# A helical minibinder against an oyster NTR domain protein

The target was an NTR domain-containing protein from the oyster family, Ostreidae, and the sequence used may represent a single domain of it. Its binding site consisted of a largely hydrophobic helical surface bordered by charged side chains and loops. The binder was a 69-residue miniprotein that met this site mainly through its first two helices.

Target sequence: MKSTFGACLSMSLVLLTLRSVSGCTCMPVTLHGSYKSSDFVLVGRVIYKDATQNYRNGNTYYDVEVLRVLKQDGIEIGTPVTRITTRSADSLCGVYLEVGQVYILNGFKGDSGLRISTCSMMSRGPVCQKMLGFVYDTLDTLQSLA

Starting binder: LKKPLKKAIAEMREGEGFEEGREFAGQIADFLKNEDPKIAALLRKMAEAKDEDEYNRALNELEEEVDRQ

Computed backbone of the complex, before any changes:
Amino acid sequence: MKSTFGACLSMSLVLLTLRSVSGCTCMPVTLHGSYKSSDFVLVGRVIYKDATQNYRNGNTYYDVEVLRVLKQDGIEIGTPVTRITTRSADSLCGVYLEVGQVYILNGFKGDSGLRISTCSMMSRGPVCQKMLGFVYDTLDTLQSLA
Amino acid sequence: LKKPLKKAIAEMREGEGFEEGREFAGQIADFLKNEDPKIAALLRKMAEAKDEDEYNRALNELEEEVDRQ
Repeated sequence: MKSTFGACLSMSLVLLTLRSVSGCTCMPVTLHGSYKSSDFVLVGRVIYKDATQNYRNGNTYYDVEVLRVLKQDGIEIGTPVTRITTRSADSLCGVYLEVGQVYILNGFKGDSGLRISTCSMMSRGPVCQKMLGFVYDTLDTLQSLA
Repeated sequence: LKKPLKKAIAEMREGEGFEEGREFAGQIADFLKNEDPKIAALLRKMAEAKDEDEYNRALNELEEEVDRQ
């Protein structure tokens, strides 16, 4: 209730604070833990967002151009495009992705396909090409520890 | 994580402008924040550096910590 740390009234800080406070509460995950618990890990570019089913089932769908599959544990990942499901509401750990951006996407096989959640994702922000090199090297290192 | 980090440090010293280096450091910091909070904090310091001297001092600190591990 107190806007004590909100004495800084910049819109960016307020929006970030509100999303953190009003969103899903999760235990922090390490990269190693997130990688090991995931059914899939891939890098992809978001090409389309479908929120038209939100009113019926509370889900948002993303069509993702698959750039590289880093883990595939007994599941099928569509190529060149796969559909990824997440909850629409932040309070249910839904993931926001921007169309046109590249992301590291990891998660679980759901009833109807691939599912992602903010609690299990190893990275939430888009990644640039230089960062992809670091990501690949890091995950290769973590794979050798598995 | 020593090998990927040493490669990233070399890249940040060699060919990138100060602005691109800060952005890269910030992305690595976010990526590693729960895996190695100490390394992530040093990378965040680089990402938030206001001039090249501050950036390079933080980069040296990062390299020392990575070498210690």

In the starting complex, the target's Phe134 lay among binder residues Pro4, Leu5 and Ala8 from helix 1 and Phe24, Ile28, Phe31 and Leu32 from helix 2. The target's Met131 extended this nonpolar patch. Around it, binder Lys7 formed a salt bridge with target Asp137, while binder Asn34 and Glu35 made hydrogen bonds to the target backbone at Val29, Leu31 and His32.

All structures and outcomes described here were computed, and none was measured. Each design was made by mutating the best design so far and was compared with it. Mutations always refer to the binder.

## Helix 2 and the middle of the site

The K33R design ranked better than the starting binder. Lys33 had made no lasting contact with the target, whereas Arg33 hydrogen-bonded to the backbone of target Met121 and Met122 and lay against target Arg124. Binder Asp30 also gained a hydrogen bond to the Arg124 backbone. A guanidinium group can donate to several carbonyl oxygens at once, and this probably outweighed the cost of bringing two positive charges together. K33R was carried forward.

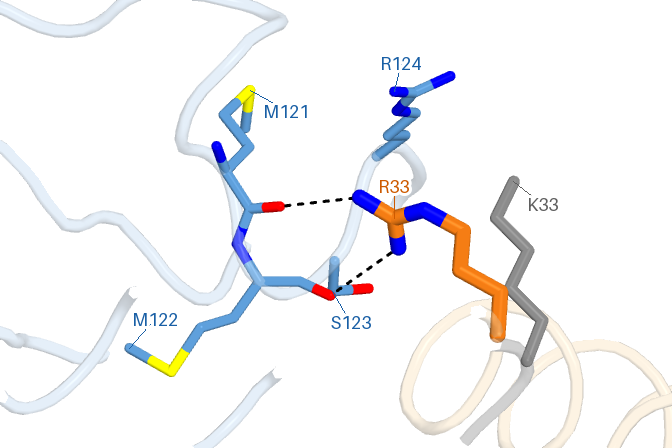
K33R beside target Met121, Met122, Ser123 and Arg124, with the old side chain in gray, the new one in orange and target residues in blue. In every panel, a dashed line is a polar contact in that particular model; a bond that most other predictions lack is treated as absent in the text.

F31V was predicted to be damaging. The binder's Phe31 ring had reached target Leu31, Met122, Met131, Phe134, Val135 and Thr138. Valine kept Leu31 and Met131 and touched Ser123, but lost the rest. The short, branched side chain probably left this hydrophobic hollow underfilled, and new contacts from binder Pro4 to target Thr138 and from binder Glu35 to target Thr30 did not make up the difference.

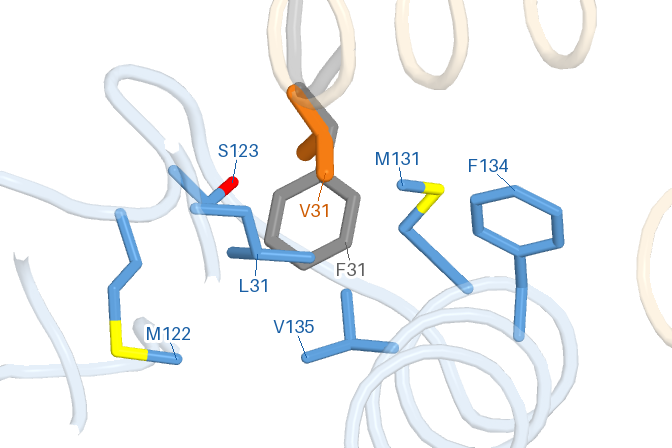
F31V among target Leu31, Met122, Ser123, Met131, Phe134 and Val135, with the old binder overlaid on the new pose.

## Along the target helix

P4E was predicted to be tolerated, with essentially no change in rank. Glutamate preserved the proline's contacts with target Phe134 and Asp137, reached Thr138 and hydrogen-bonded to Thr141. Elsewhere, binder Gln27 met target Cys128, and binder Leu32 parted from Phe134. The new hydrogen bond may have been offset by placing a carboxylate near Asp137. Pro4 was retained.

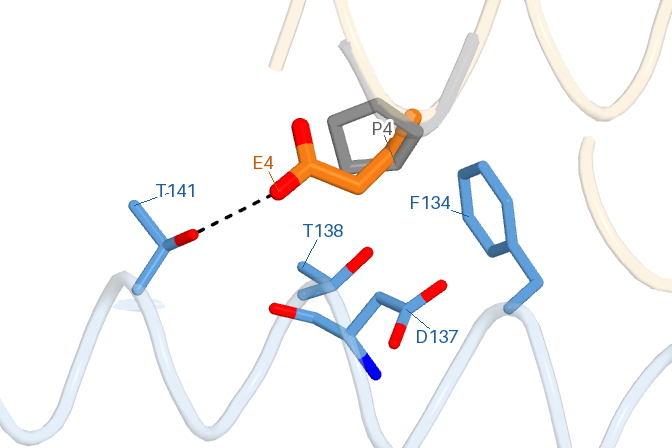
P4E beside target Phe134, Asp137, Thr138 and Thr141.

The F24L + I28A design ranked about level with the best design so far. Binder Leu24 kept the phenylalanine's contacts with target Lys130 and Met131 but exchanged Phe134 for Cys128. Binder Ala28 touched Met131 as well as Phe134. The binder's Glu20 gained a salt bridge with Lys130, while its Gln27 lost a hydrogen bond to the backbone of target Pro126. This design alone could not distinguish two neutral mutations from two opposing ones, and the pair was not adopted.

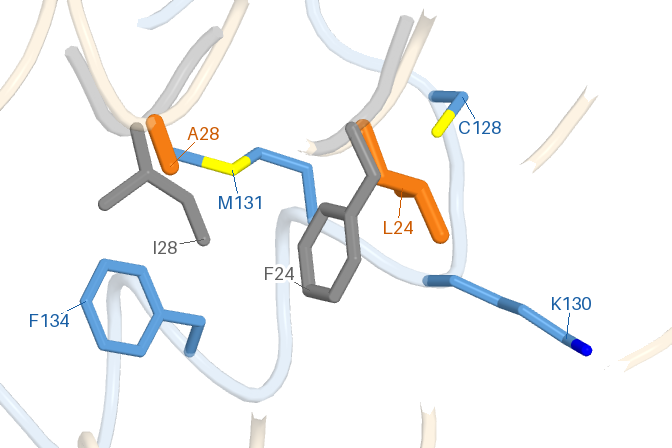
F24L + I28A with target Cys128, Lys130, Met131 and Phe134.

F24E was expected to reduce affinity sharply. Where the binder's Phe24 had covered target Lys130, Met131 and Phe134, glutamate touched only Lys130 and formed no salt bridge with it. The likely cause was the loss of nonpolar contact, together with the cost of stripping water from a charge at the edge of a hydrophobic patch.

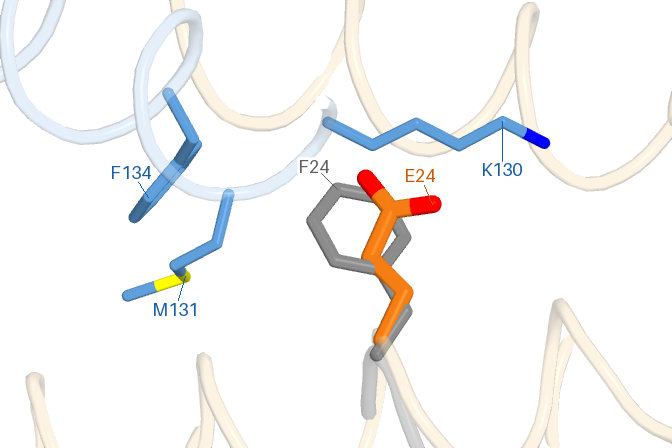
F24E with target Lys130, Met131 and Phe134.

The P4K design ranked far worse. Like proline, lysine rested against target Phe134 and Asp137, but it made no salt bridge with the aspartate. Binder Leu32 lost its contact with Phe134, although the same loss had accompanied the tolerated P4E. The contacts therefore did not explain so large a penalty.

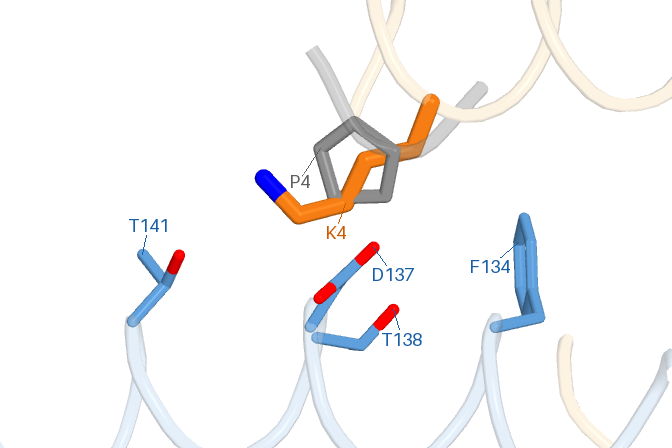
P4K beside target Phe134, Asp137, Thr138 and Thr141.

On its own, F24L was predicted to be advantageous. Leucine stayed against target Lys130 and Met131 and gave up Phe134. No new contact accounted for the gain, though a smaller hydrophobic side chain may have fitted more easily between the helices. The comparison with F24L + I28A suggested that alanine at binder position 28 had cancelled this benefit, perhaps by removing too much bulk. F24L joined K33R in the best design so far.

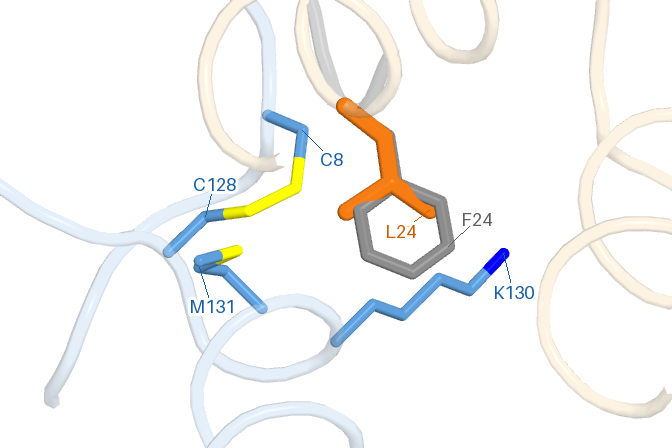
F24L with target Cys8, Cys128, Lys130 and Met131, with the old binder overlaid on the new pose.

## The rim of the interface

L5P + E23S ranked worse. Binder Pro5 still touched target Phe134, as leucine had, but the binder's Pro4 lost Phe134 and Asp137, and its Ala8 lost Phe134. Binder Ser23 also failed to keep the glutamate's contact with target Cys8. A second consecutive proline may have distorted the start of helix 1, although the effects of the two mutations were not separated.

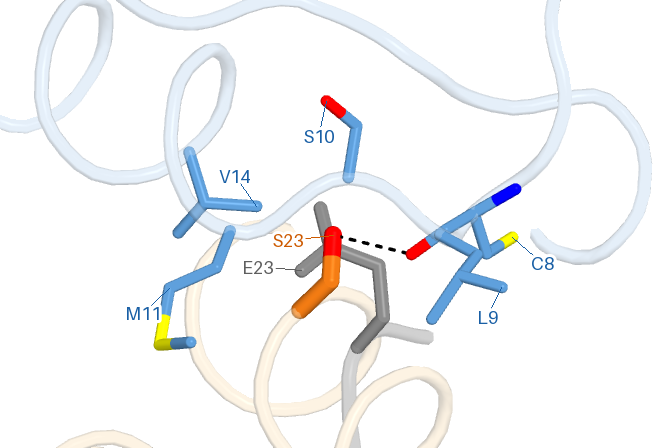
E23S near target Cys8, Leu9, Ser10, Met11 and Val14.

E35L was predicted to be severely damaging. The binder's Glu35 had lain against target Leu31 and hydrogen-bonded to the backbone of Leu31 and His32. With leucine, the complex could not be modelled reliably, so no new contacts could be assigned. A hydrocarbon side chain cannot form those hydrogen bonds, and their loss was a plausible cause.

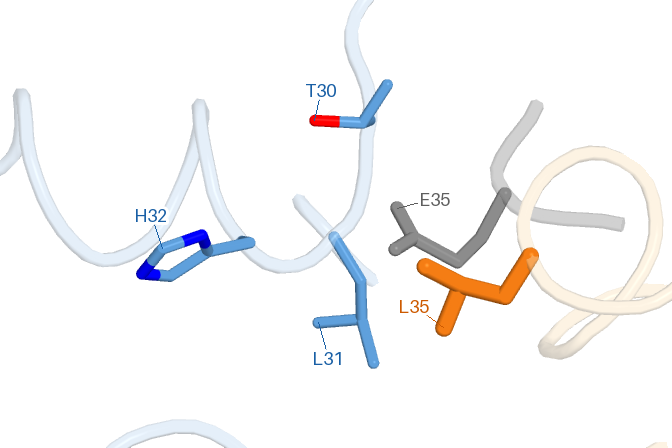
E35L with target Thr30, Leu31 and His32.

D30T was expected to reduce affinity greatly. The binder's Asp30 had held target Arg124 through both a salt bridge and a hydrogen bond to its backbone. Threonine remained in contact with the arginine but made neither interaction. The position thus appeared to depend on the carboxylate, for which a neutral hydroxyl was a poor substitute.

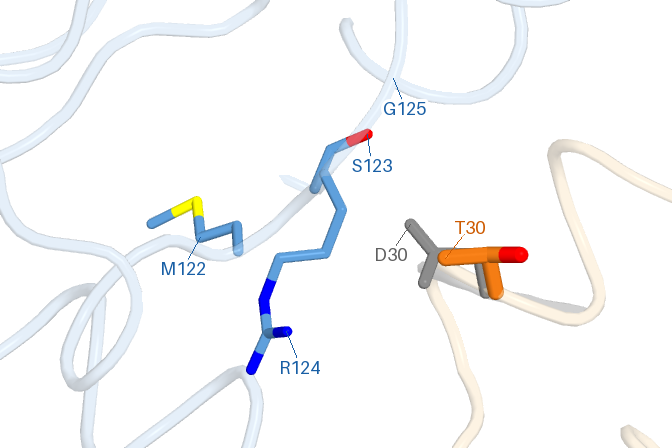
D30T beside target Met122, Ser123, Arg124 and Gly125.

G17S was predicted to be tolerated and left the ranking about the same. This position lay in a binder loop, where neither glycine nor serine made persistent contact with the target. Binder Asn34 picked up a contact with target Pro28 without evident benefit, and the mutation was not kept.

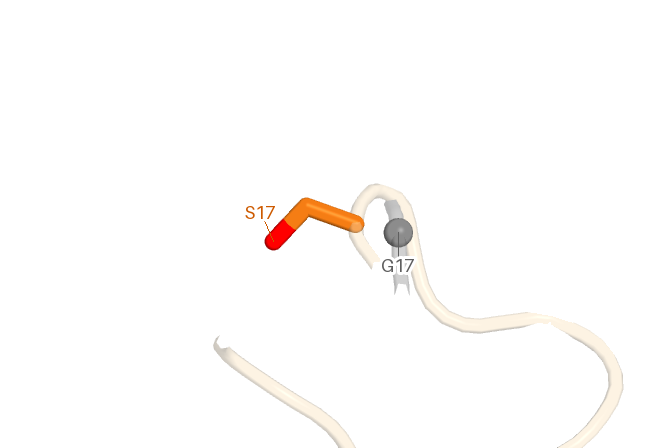
G17S in the binder, with no target residue near enough to be shown.

## Helix 2 and the target backbone

The I28M + E35Q design ranked better. Binder Met28 contacted target Met131 and Phe134, as isoleucine had, and binder Gln35 preserved the glutamate's hydrogen bonds to the backbone of target Leu31 and His32. At the binder's N terminus, Leu1 gained a contact with target Leu142. Flexible methionine may have fitted the patch more closely, or a neutral amide may have been cheaper to desolvate than a carboxylate, but neither mutation was tested alone. Both were carried forward.

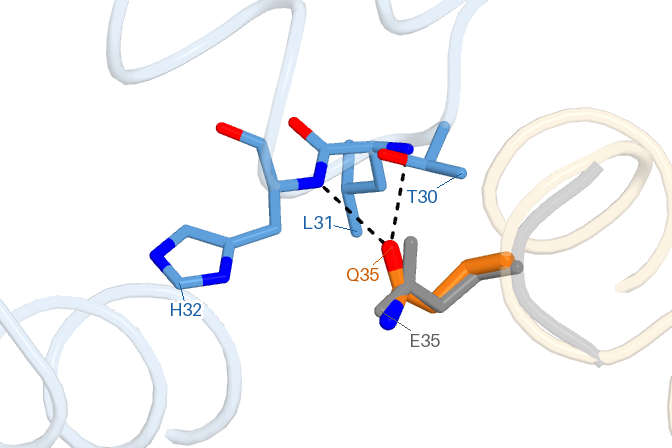
E35Q with target Thr30, Leu31 and His32.

L24M + Q35N was predicted to be damaging. Binder Met24 kept target Lys130 but lost Met131. Binder Asn35, a methylene shorter than glutamine, touched target Thr30 and still bonded to the Leu31 backbone, but no longer to that of His32. Either the poorer hydrophobic contact or the shorter polar reach could have been responsible.

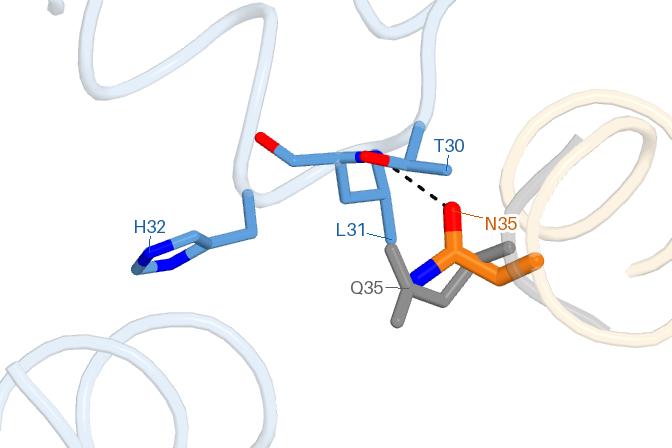
Q35N with target Thr30, Leu31 and His32.

R33E was expected to reduce affinity. Although opposite in charge to target Arg124, glutamate made no stable contact with the target, and the arginine's hydrogen bonds to the backbone of target Met121 and Met122 disappeared. Binder Asp30 also lost its salt bridge and hydrogen bond with Arg124, and binder Phe31 lost Met122. Donating hydrogen bonds to the backbone seemed to matter more here than complementing the nearby charge.

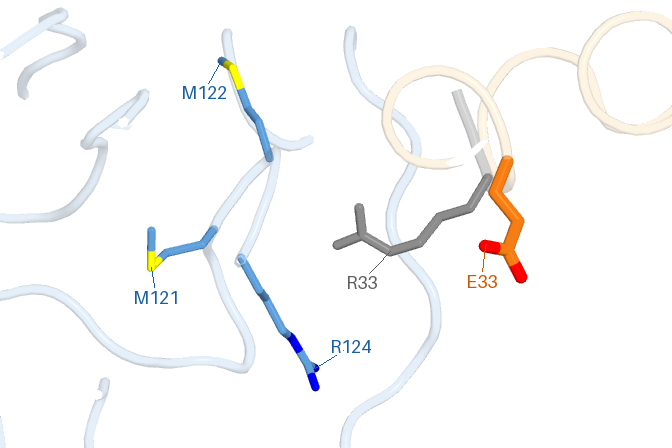
R33E beside target Met121, Met122 and Arg124.

The R33L design ranked far worse. Leucine retained none of the arginine's contacts, binder Asp30 again lost its polar interactions with target Arg124, and binder Leu1 lost target Thr138. Together with R33E, this suggested that Arg33 both gripped the target loop and helped hold it in place for Asp30. The contacts did not clearly show why leucine cost more than glutamate.

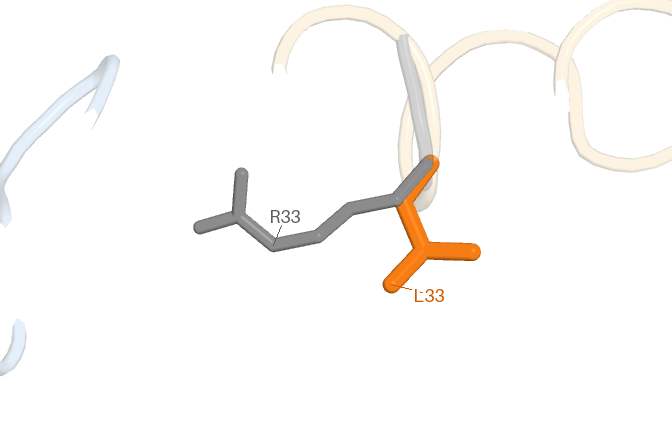
R33L with the old binder overlaid on the new pose and no target residue near enough to be shown.

M28I + N34D ranked worse. Restoring isoleucine at binder position 28 left the contacts with target Met131 and Phe134 in place. Binder Asn34 had touched target Pro28 and Val29 and hydrogen-bonded to the Val29 backbone, whereas aspartate kept only Pro28. Elsewhere, binder Pro4 lost target Thr138, and binder Glu20 gained a hydrogen bond to the backbone of target Cys8. The missing amide donor was a plausible cause, but the reversal of I28M could also have contributed.

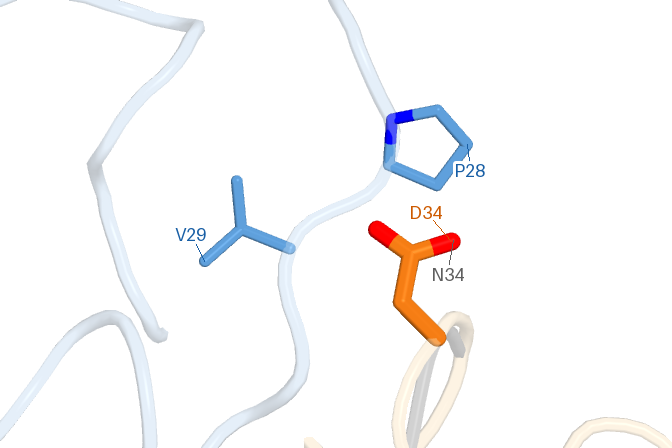
N34D beside target Pro28 and Val29, with the old binder overlaid on the new pose.

R33Y + N34K was predicted to be strongly damaging. Binder Tyr33 lay against target Arg124 and binder Lys34 against target Val29, but the hydrogen bonds that both positions had made to the target backbone were gone. So was the one from binder Asp30 to the Arg124 backbone. The penalty could not be divided between the mutations, but simple contact with these loops apparently did not replace directional bonding.

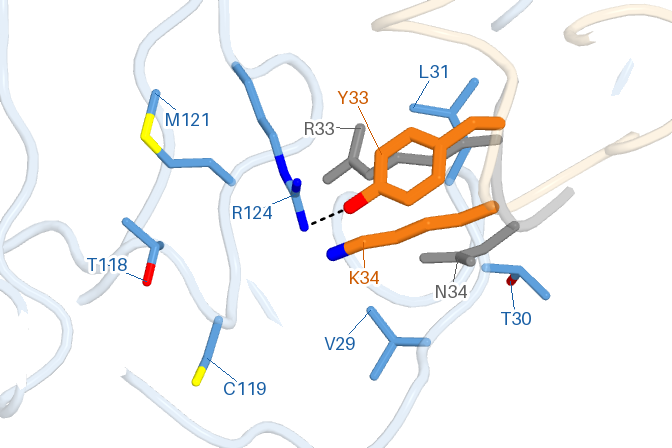
R33Y + N34K with target Val29, Thr30, Leu31, Thr118, Cys119, Met121 and Arg124.

## The binder's N terminus

L1F was predicted to be tolerated, with no clear change in rank. Phenylalanine kept the leucine's contacts with target Thr138, Thr141 and Leu142 and also reached target Leu31, while binder Phe31 lost Thr138. The larger ring may merely have redistributed contact within the same patch. Leu1 was retained.

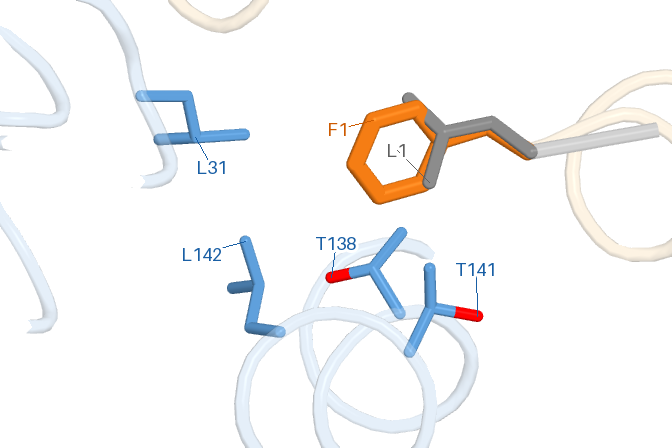
L1F with target Leu31, Thr138, Thr141 and Leu142.

## The interface as a whole

The best design overall carried F24L + I28M + K33R + E35Q. It ranked far better than the starting binder, and its interface was predicted with confidence.

Final binder: LKKPLKKAIAEMREGEGFEEGRELAGQMADFLRNQDPKIAALLRKMAEAKDEDEYNRALNELEEEVDRQ

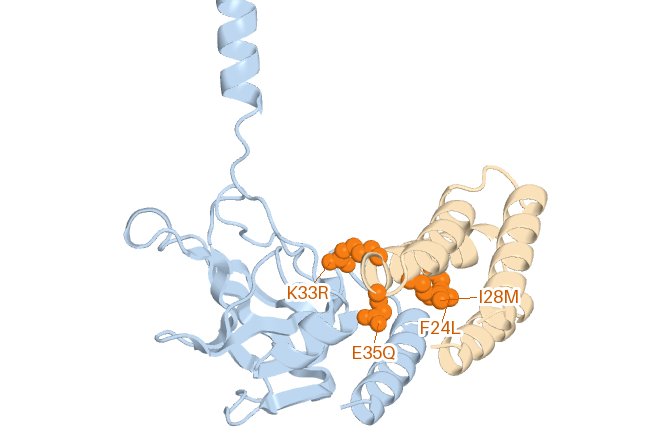
The final complex, with the target in pale blue, the binder in pale orange and side chains that differ from the start as orange spheres.

The predictions favored a binder with a hydrophobic core over the target's Met131 and Phe134, with side chains sized to each position. Binder position 31 did better with phenylalanine than with valine. Position 24 did better with leucine than with phenylalanine, and very poorly with glutamate. Position 28 appeared to need more bulk than alanine, with methionine favored in combination with Gln35. Binder position 1 accepted either leucine or phenylalanine.

Beside that core, the predictions favored polar side chains on helix 2 that could bond to the target backbone. These were the binder's Arg33 for target Met121 and Met122, its Asp30 for target Arg124 (with a salt bridge as well), and its Gln35 or Glu35 for target Leu31 and His32. Binder Asn34 probably served the same purpose at target Val29, although it was only changed alongside other mutations. The predictions argued against replacing these residues with side chains unable to make the same bonds, even where charge pairing looked attractive. They also argued against lysine at binder position 4 and, less certainly, proline at position 5.